# Interface mutations in a minibinder against the Sog VWFC domain

The target was the VWFC domain of the dorsal-ventral patterning protein Sog from Drosophila melanogaster.

Target sequence: TECQFGKVLRELGSTWYADLGPPFGVMYCIKCECVAIPKKRRIVARVQCRNIKNECPPAKCDDPISLPGKCCKTCP

Starting binder sequence: GEEEELEYLFRFDIFDDEVVLEVLRRAAMIGSARVAKRNLDILYEKVAKKKGSSASFQDVLNAFENPKIQVYALKLQELVEKAQ

Backbone model:
């Protein structure tokens, strides 16, 4: 029981950031998960993706910065 | 132009993962909020028609087998929200 995302196989319960390849690359604010969905008499694995920007913790500084490879702003 | 061509392809009564994926990918490459919103509205219409009632954004994300469609739809939604 596993999910397919593009050419990559993902284990049930795993999470990753969506990689669309060039020119977009890895979408660090889009997190995908391989979840089990009950469907009639069996379990089907399905990818569910979401934008996690609203899940970022509030910064504890006056001027947080964006770093490459990070969705959420951080404090220097 | 190119954005009108994308709308034209989407307006035919085709509900297919490969077509939707390519249209959304091209809309994301254009990168304008206007193009993104128009293509999302068309996608909502197609999903609502298949569902038989109004569609939520989660309905759109769930409507297709290819999960890259979800990612492109999320990207287009982000473009729309940034332009507010």
């Amino acid at each position: 029981t596993e999910c397919q995302f593009g050419k990559v196989l993902r284990e049930l319960g795993s999470t990753w950031y969506a990689d669309l390849g060039p020119p977009f690359g890895v979408m660090y604010c889009i997190k995908c998960e391989c979840v089990a969905i009950p469907k009639k008499r069996r379990i089907v694995a399905r990818v569910q993706c979401r934008n996690i920007k609203n899940e970022c913790p509030p910064a504890k500084c006056d001027d947080p910065i964006s770093l490459p490879g990070k969705c959420c702003k951080t404090c220097p | 132009g190119e954005e009108e061509e994308l709308e034209y392809l989407f307006r035919f009564d085709i509900f297919d993962d490969e077509v939707v994926l390519e249209v959304l990918r091209r809309a994301a490459m254009i990168g304008s909020a206007r193009v993104a919103k128009r293509n999302l509205d068309i996608l909502y219409e197609k999903v609502a028609k298949k569902k038989g009632s109004s569609a939520s954004f989660q309905d759109v994300l769930n409507a297709f087998e290819n999960p890259k469609i979800q990612v492109y739809a999320l990207k287009l939604q982000e473009l729309v929200e940034k332009a507010q």

All structures and binding effects described here were computed rather than measured.

## Helix 5 and the approach to target R46

The first mutant carried Q70L+K75F in binder helix 5, where Q70 had hydrogen-bonded to the backbone of target V47 and C49, and K75 had rested against target M27. It was predicted to bind far more weakly than the starting design, which remained the parent. No reliable bound arrangement emerged. Leucine cannot form glutamine's side-chain hydrogen bonds, a plausible cause, although the bulky F75 may have contributed.

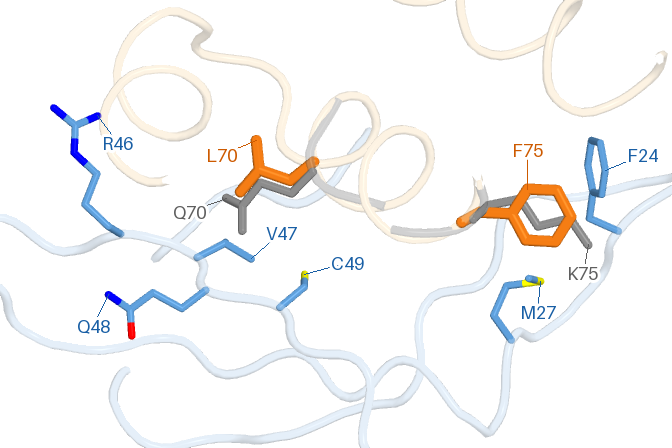
Q70L+K75F is shown with target F24, M27, V47 and C49, with old side chains in gray, new ones in orange and target residues in blue. Here and below, any dashes link polar atoms that lie close in one sampled model; only those that persist from model to model count as bonds in the text.

E65W+Y72V altered a loop glutamate that had grazed target R46 and a tyrosine that had contacted target L20 and F24. The modeled complex suggested tighter binding, and this mutant became the parent. W65 found no stable partner, and V72 retained only L20. Elsewhere, binder R25 gained hydrogen bonds to the backbone of target L20 and P22, and binder E78 formed a salt bridge with target K53. The binder may have settled differently, but neither mutation could be credited alone.

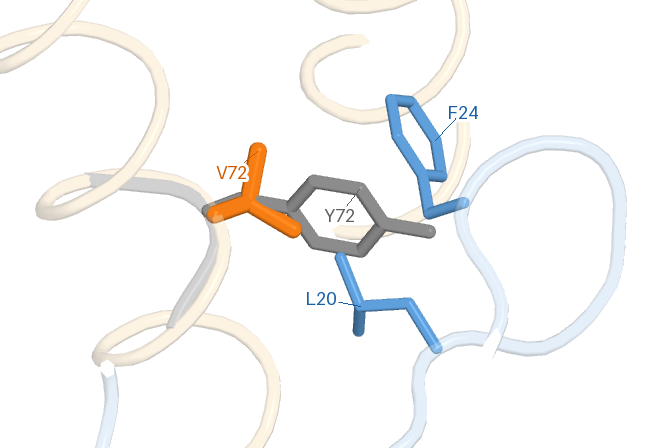
Y72V is shown with target L20 and F24.

N62D+A63W lay in helix 4, where N62 had made a backbone hydrogen bond to target R46 and A63 had lacked any lasting contact. In the computational screen, the pair was predicted to weaken binding and was set aside. D62 kept the backbone bond, and W63 only brushed R46. Binder R25 gained contact with target F24, but the salt bridge to target K53 disappeared, a loss that may have outweighed these small additions.

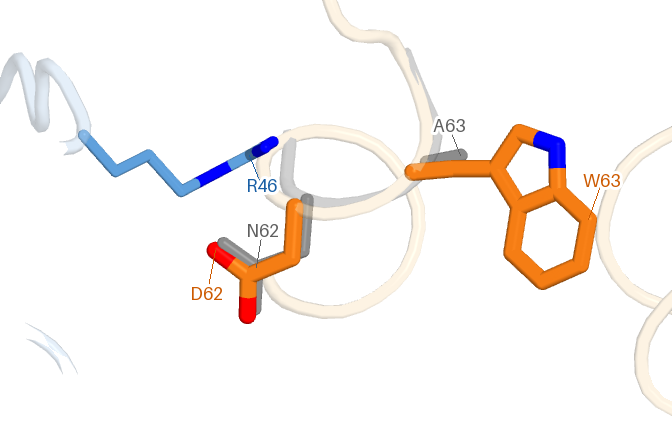
N62D+A63W is shown with target R46.

## Helices 2 and 5 against the target's loops and strands

A28Q+E78Q replaced an alanine lying against target F24 and the glutamate paired with target K53. After these mutations, the binder was predicted to hold the target far more loosely than the parent, which was retained. The complex could not be modeled with confidence. Glutamine might have crowded F24 at position 28, removed a useful charge at position 78, or both.

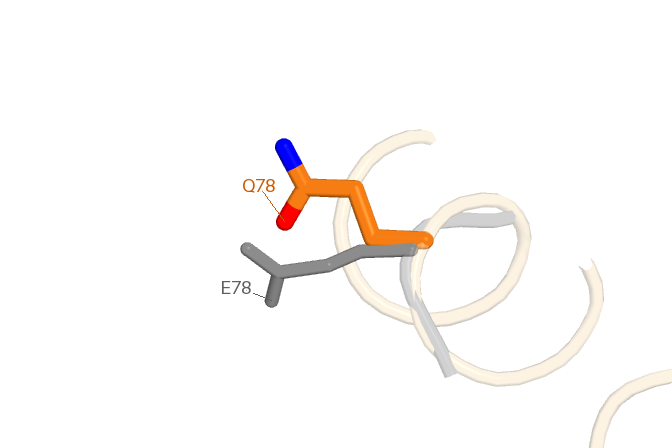
E78Q is shown with the parent overlaid on the mutant's pose and no target residue close enough to draw.

P67W+Q70Y placed aromatic rings where P67 had contacted target F5 and V47, and Q70 had bonded to the backbone of target V47 and C49. The pair was expected to lower affinity sharply and was dropped. No dependable pose was obtained. Two large rings probably fitted poorly where the helix closely approached the target strands, and tyrosine was unlikely to reproduce the amide's hydrogen bonds.

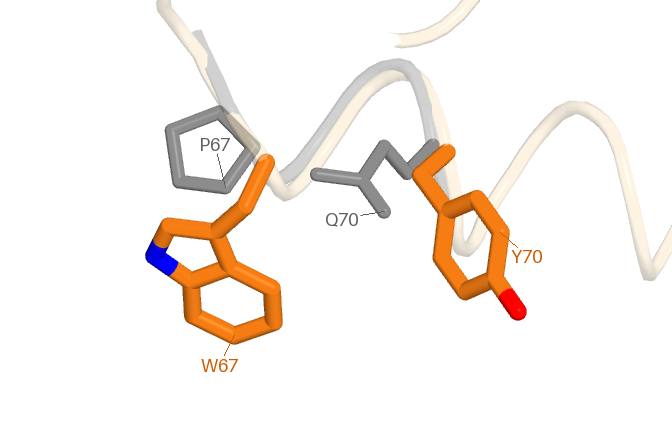
P67W+Q70Y is shown with the parent superimposed on the mutant's pose and no target residue within drawing range.

A28L+V72R changed the alanine beside target F24 and the valine beside target L20. For this variant, predicted binding deteriorated greatly, so the parent stood. The binder's placement was too uncertain to assign contacts. Leucine may have been too large for position 28, while arginine may have brought an uncompensated charge to a nonpolar surface.

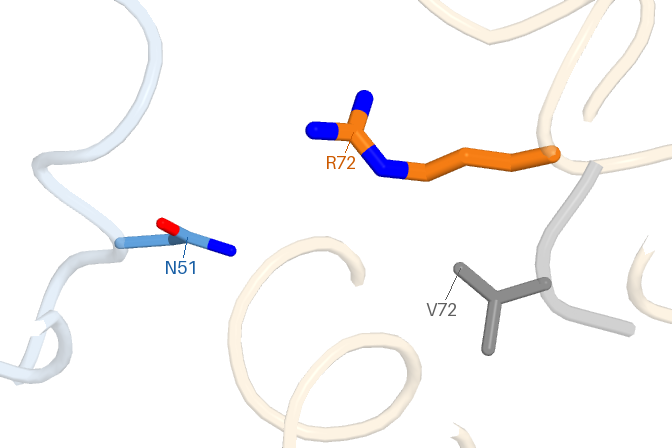
V72R is shown with target N51, with the parent overlaid on the mutant's pose.

## The surface around target F24, M27 and K53

D13N+K75I involved a loop aspartate with no steady contact and a lysine that, in this parent, had only skimmed target F24, M27 and I30. The mutant was predicted to outbind the parent slightly and replaced it. N13 remained unengaged, whereas I75 nestled against M27 and I30. Binder R25 also gained contact with target F24, and binder E78 a hydrogen bond to target N51. A branched hydrocarbon probably suited this nonpolar patch better than lysine, although K75I was not tested alone.

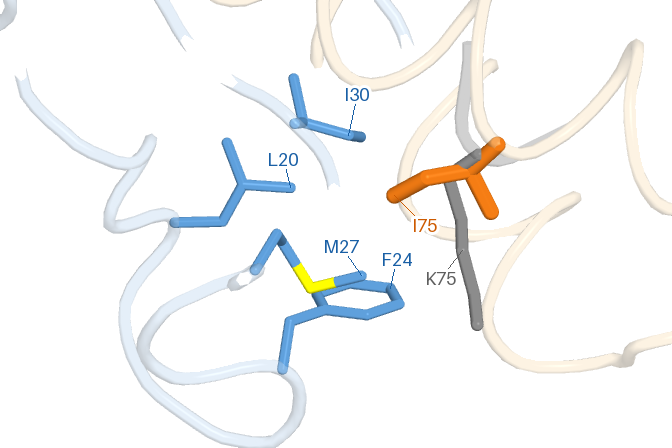
K75I is shown with target L20, F24, M27 and I30.

R25M+V72Y replaced an arginine that had bonded to the backbone of target L20 and P22 and leaned on F24, along with the valine touching L20. The modeled complex suggested essentially unchanged binding, and the parent was kept. M25 scarcely reached F24, but Y72 contacted both L20 and F24, and binder L61 and F64 gained backbone hydrogen bonds to target R46. These gains may have balanced the loss of the arginine's bonds.

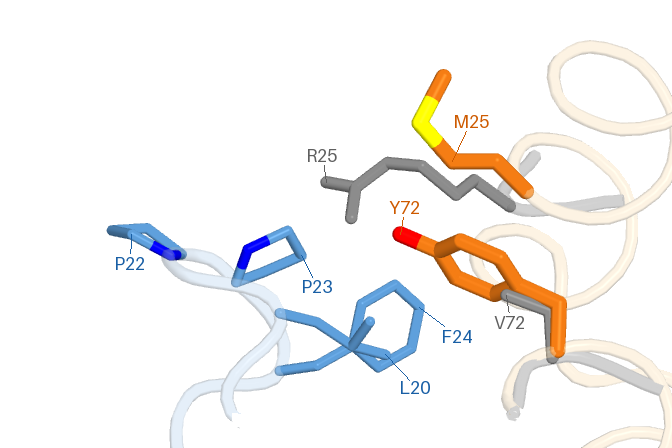
R25M+V72Y is shown with target L20, P22, P23 and F24.

M29F+Q70V altered a methionine lying against target P23 and F24, and the glutamine bonded to target V47 and C49. The screen predicted much weaker binding, and neither mutation was retained. No credible complex was found. Like leucine and tyrosine before it, valine lacked the amide, which pointed to a need for Q70, though each replacement had been accompanied by another interface mutation.

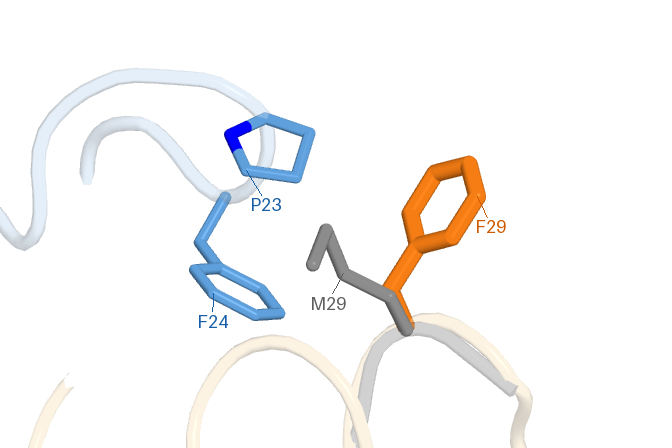
M29F is shown with target P23 and F24.

V72Y+E78D enlarged the valine touching target L20 and shortened the glutamate that had engaged target N51 and K53. The binder was then predicted to hold on slightly more tightly, and both mutations were carried forward. Y72 reached target L20 and F24, while D78 kept the salt bridge but not the N51 hydrogen bond. Binder R25 lost its bonds to the target backbone and its close contact with F24. The tyrosine ring may have compensated, or the shorter acid may have suited K53, but these effects were not separated.

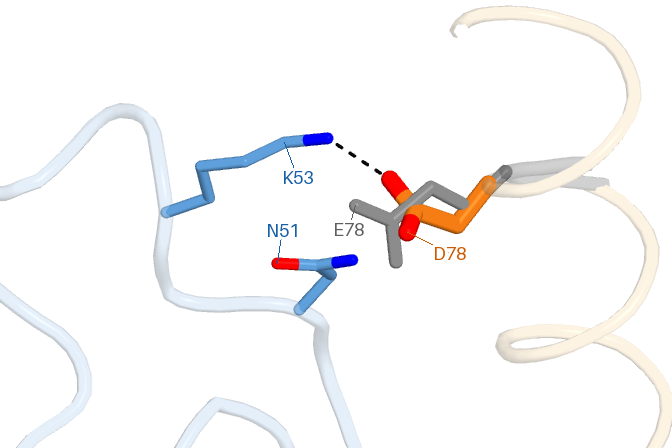
E78D is shown with target N51 and K53.

## The interface rim, nonpolar patches and supporting scaffold

F64Y+L79I changed a loop residue that had made a backbone hydrogen bond to target R46 and a helix 5 leucine with no stable contact. The pair was expected to leave affinity intact and was not adopted. Y64 preserved the bond, as was reasonable for a main-chain interaction, and I79 stayed unengaged. Binder K82 approached the like-charged target K53 without an evident net penalty.

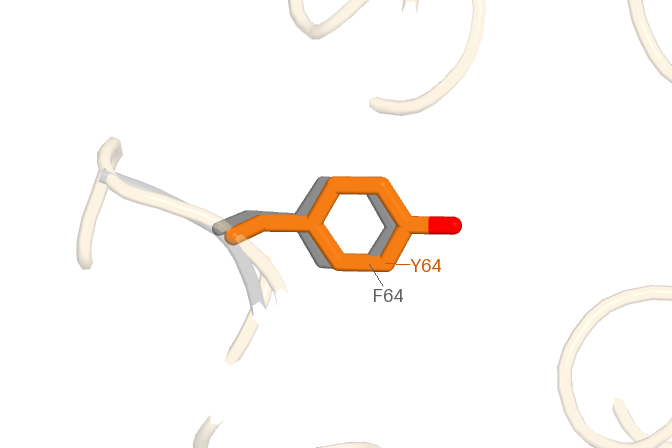
F64Y is shown with no target residue near enough to draw.

R25F+Y72V replaced an arginine that now only grazed target F24 and the tyrosine contacting target L20 and F24. For this variant, predicted binding persisted about unchanged, and the parent stayed. F25 lay against target L20, P23 and F24, while V72 made only marginal contact with L20. Binder K82 again neared target K53. A ring at position 25 seemed able to cover much of the surface vacated at position 72.

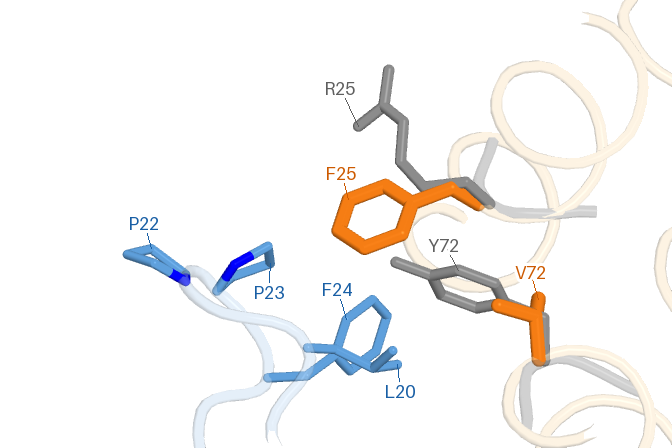
R25F+Y72V is shown with target L20, P22, P23 and F24.

F10L+E18D affected residues in helices 1 and 2 that had no sustained contact with the target. The mutant was predicted to match the parent and was not taken forward. Neither new side chain engaged the target, which probably explained the tolerance. A salt bridge appeared between binder E81 and target K53 but brought no apparent benefit.

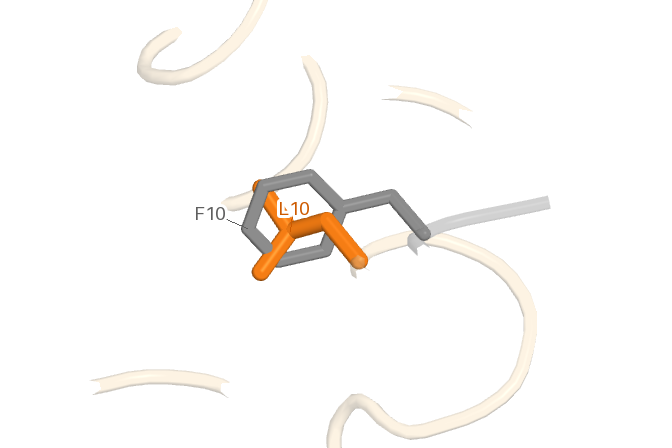
F10L is shown with no target residue within drawing range.

R25F+I75L changed the arginine skimming target F24 and the isoleucine seated against target M27 and I30. The modeled complex suggested looser binding, so the parent was retained. F25 contacted only F24, and L75 kept both of isoleucine's partners. Binder L61 gained a backbone bond to target R46, and binder E81 a salt bridge with target K53, so the contacts did not explain the decline. Leucine's shape may have fitted less well, or F25 may have been poorly accommodated alongside binder Y72.

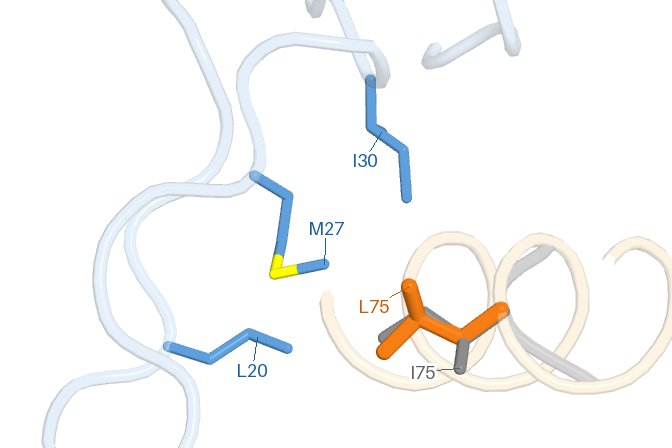
I75L is shown with target L20, M27 and I30.

F15G+E18D altered a loop phenylalanine and a helix 2 glutamate, neither of which had steadily touched the target. The screen predicted about the same binding, and the parent was kept. Both positions remained unengaged. Binder W65 met target V44, and the bonds from binder L61 to target R46 and binder E81 to target K53 recurred. Such peripheral contacts were apparently a poor guide to predicted affinity.

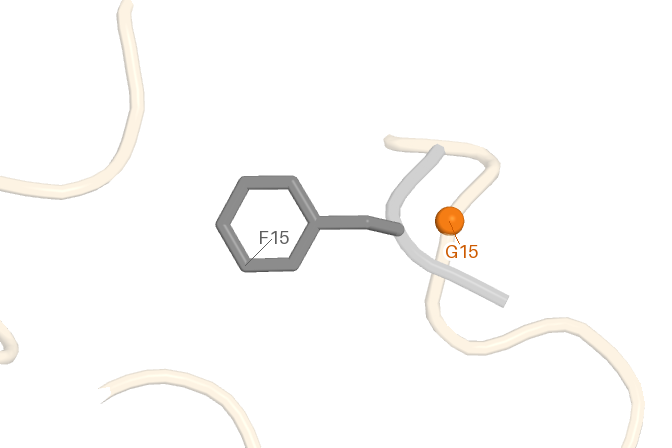
F15G is shown with no target residue close enough to draw.

## The complete interface

The best design of the series carried D13N+E65W+K75I+E78D, with position 72 returned to tyrosine. It was predicted to bind far better than the starting design, and its interface was modeled with confidence.

Final binder sequence: GEEEELEYLFRFNIFDDEVVLEVLRRAAMIGSARVAKRNLDILYEKVAKKKGSSASFQDVLNAFWNPKIQVYALILQDLVEKAQ

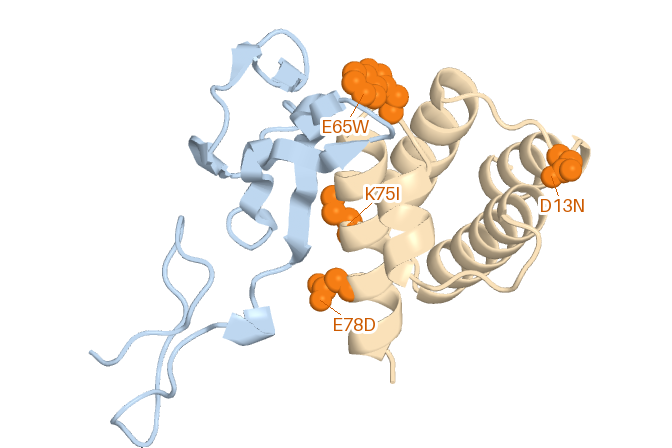
The final complex is shown with the target in pale blue, the binder in pale orange and side chains differing from the start as orange spheres.

The predictions favored an interface carried by binder helix 5. Q70 supplied an amide to the backbone of target V47 and C49, while P67, K68, V71 and L74 covered a largely nonpolar surface that included target F5, L20 and I30. The preferred combinations placed isoleucine at position 75 against target M27 and I30, and an acid at position 78 opposite target K53. Binder N62 and F64 added backbone bonds to target R46, whereas the contributions of binder N13 and W65 remained unresolved.

Around target L20 and F24, the predictions favored small A28 and flexible M29 on the binder, with further coverage from Y72 or, when position 72 was valine, from arginine or phenylalanine at position 25. They disfavored combinations that replaced Q70, enlarged A28 or P67, put arginine at position 72 or neutralized position 78. Because every mutant carried two mutations, these preferences remained inferences about the individual positions.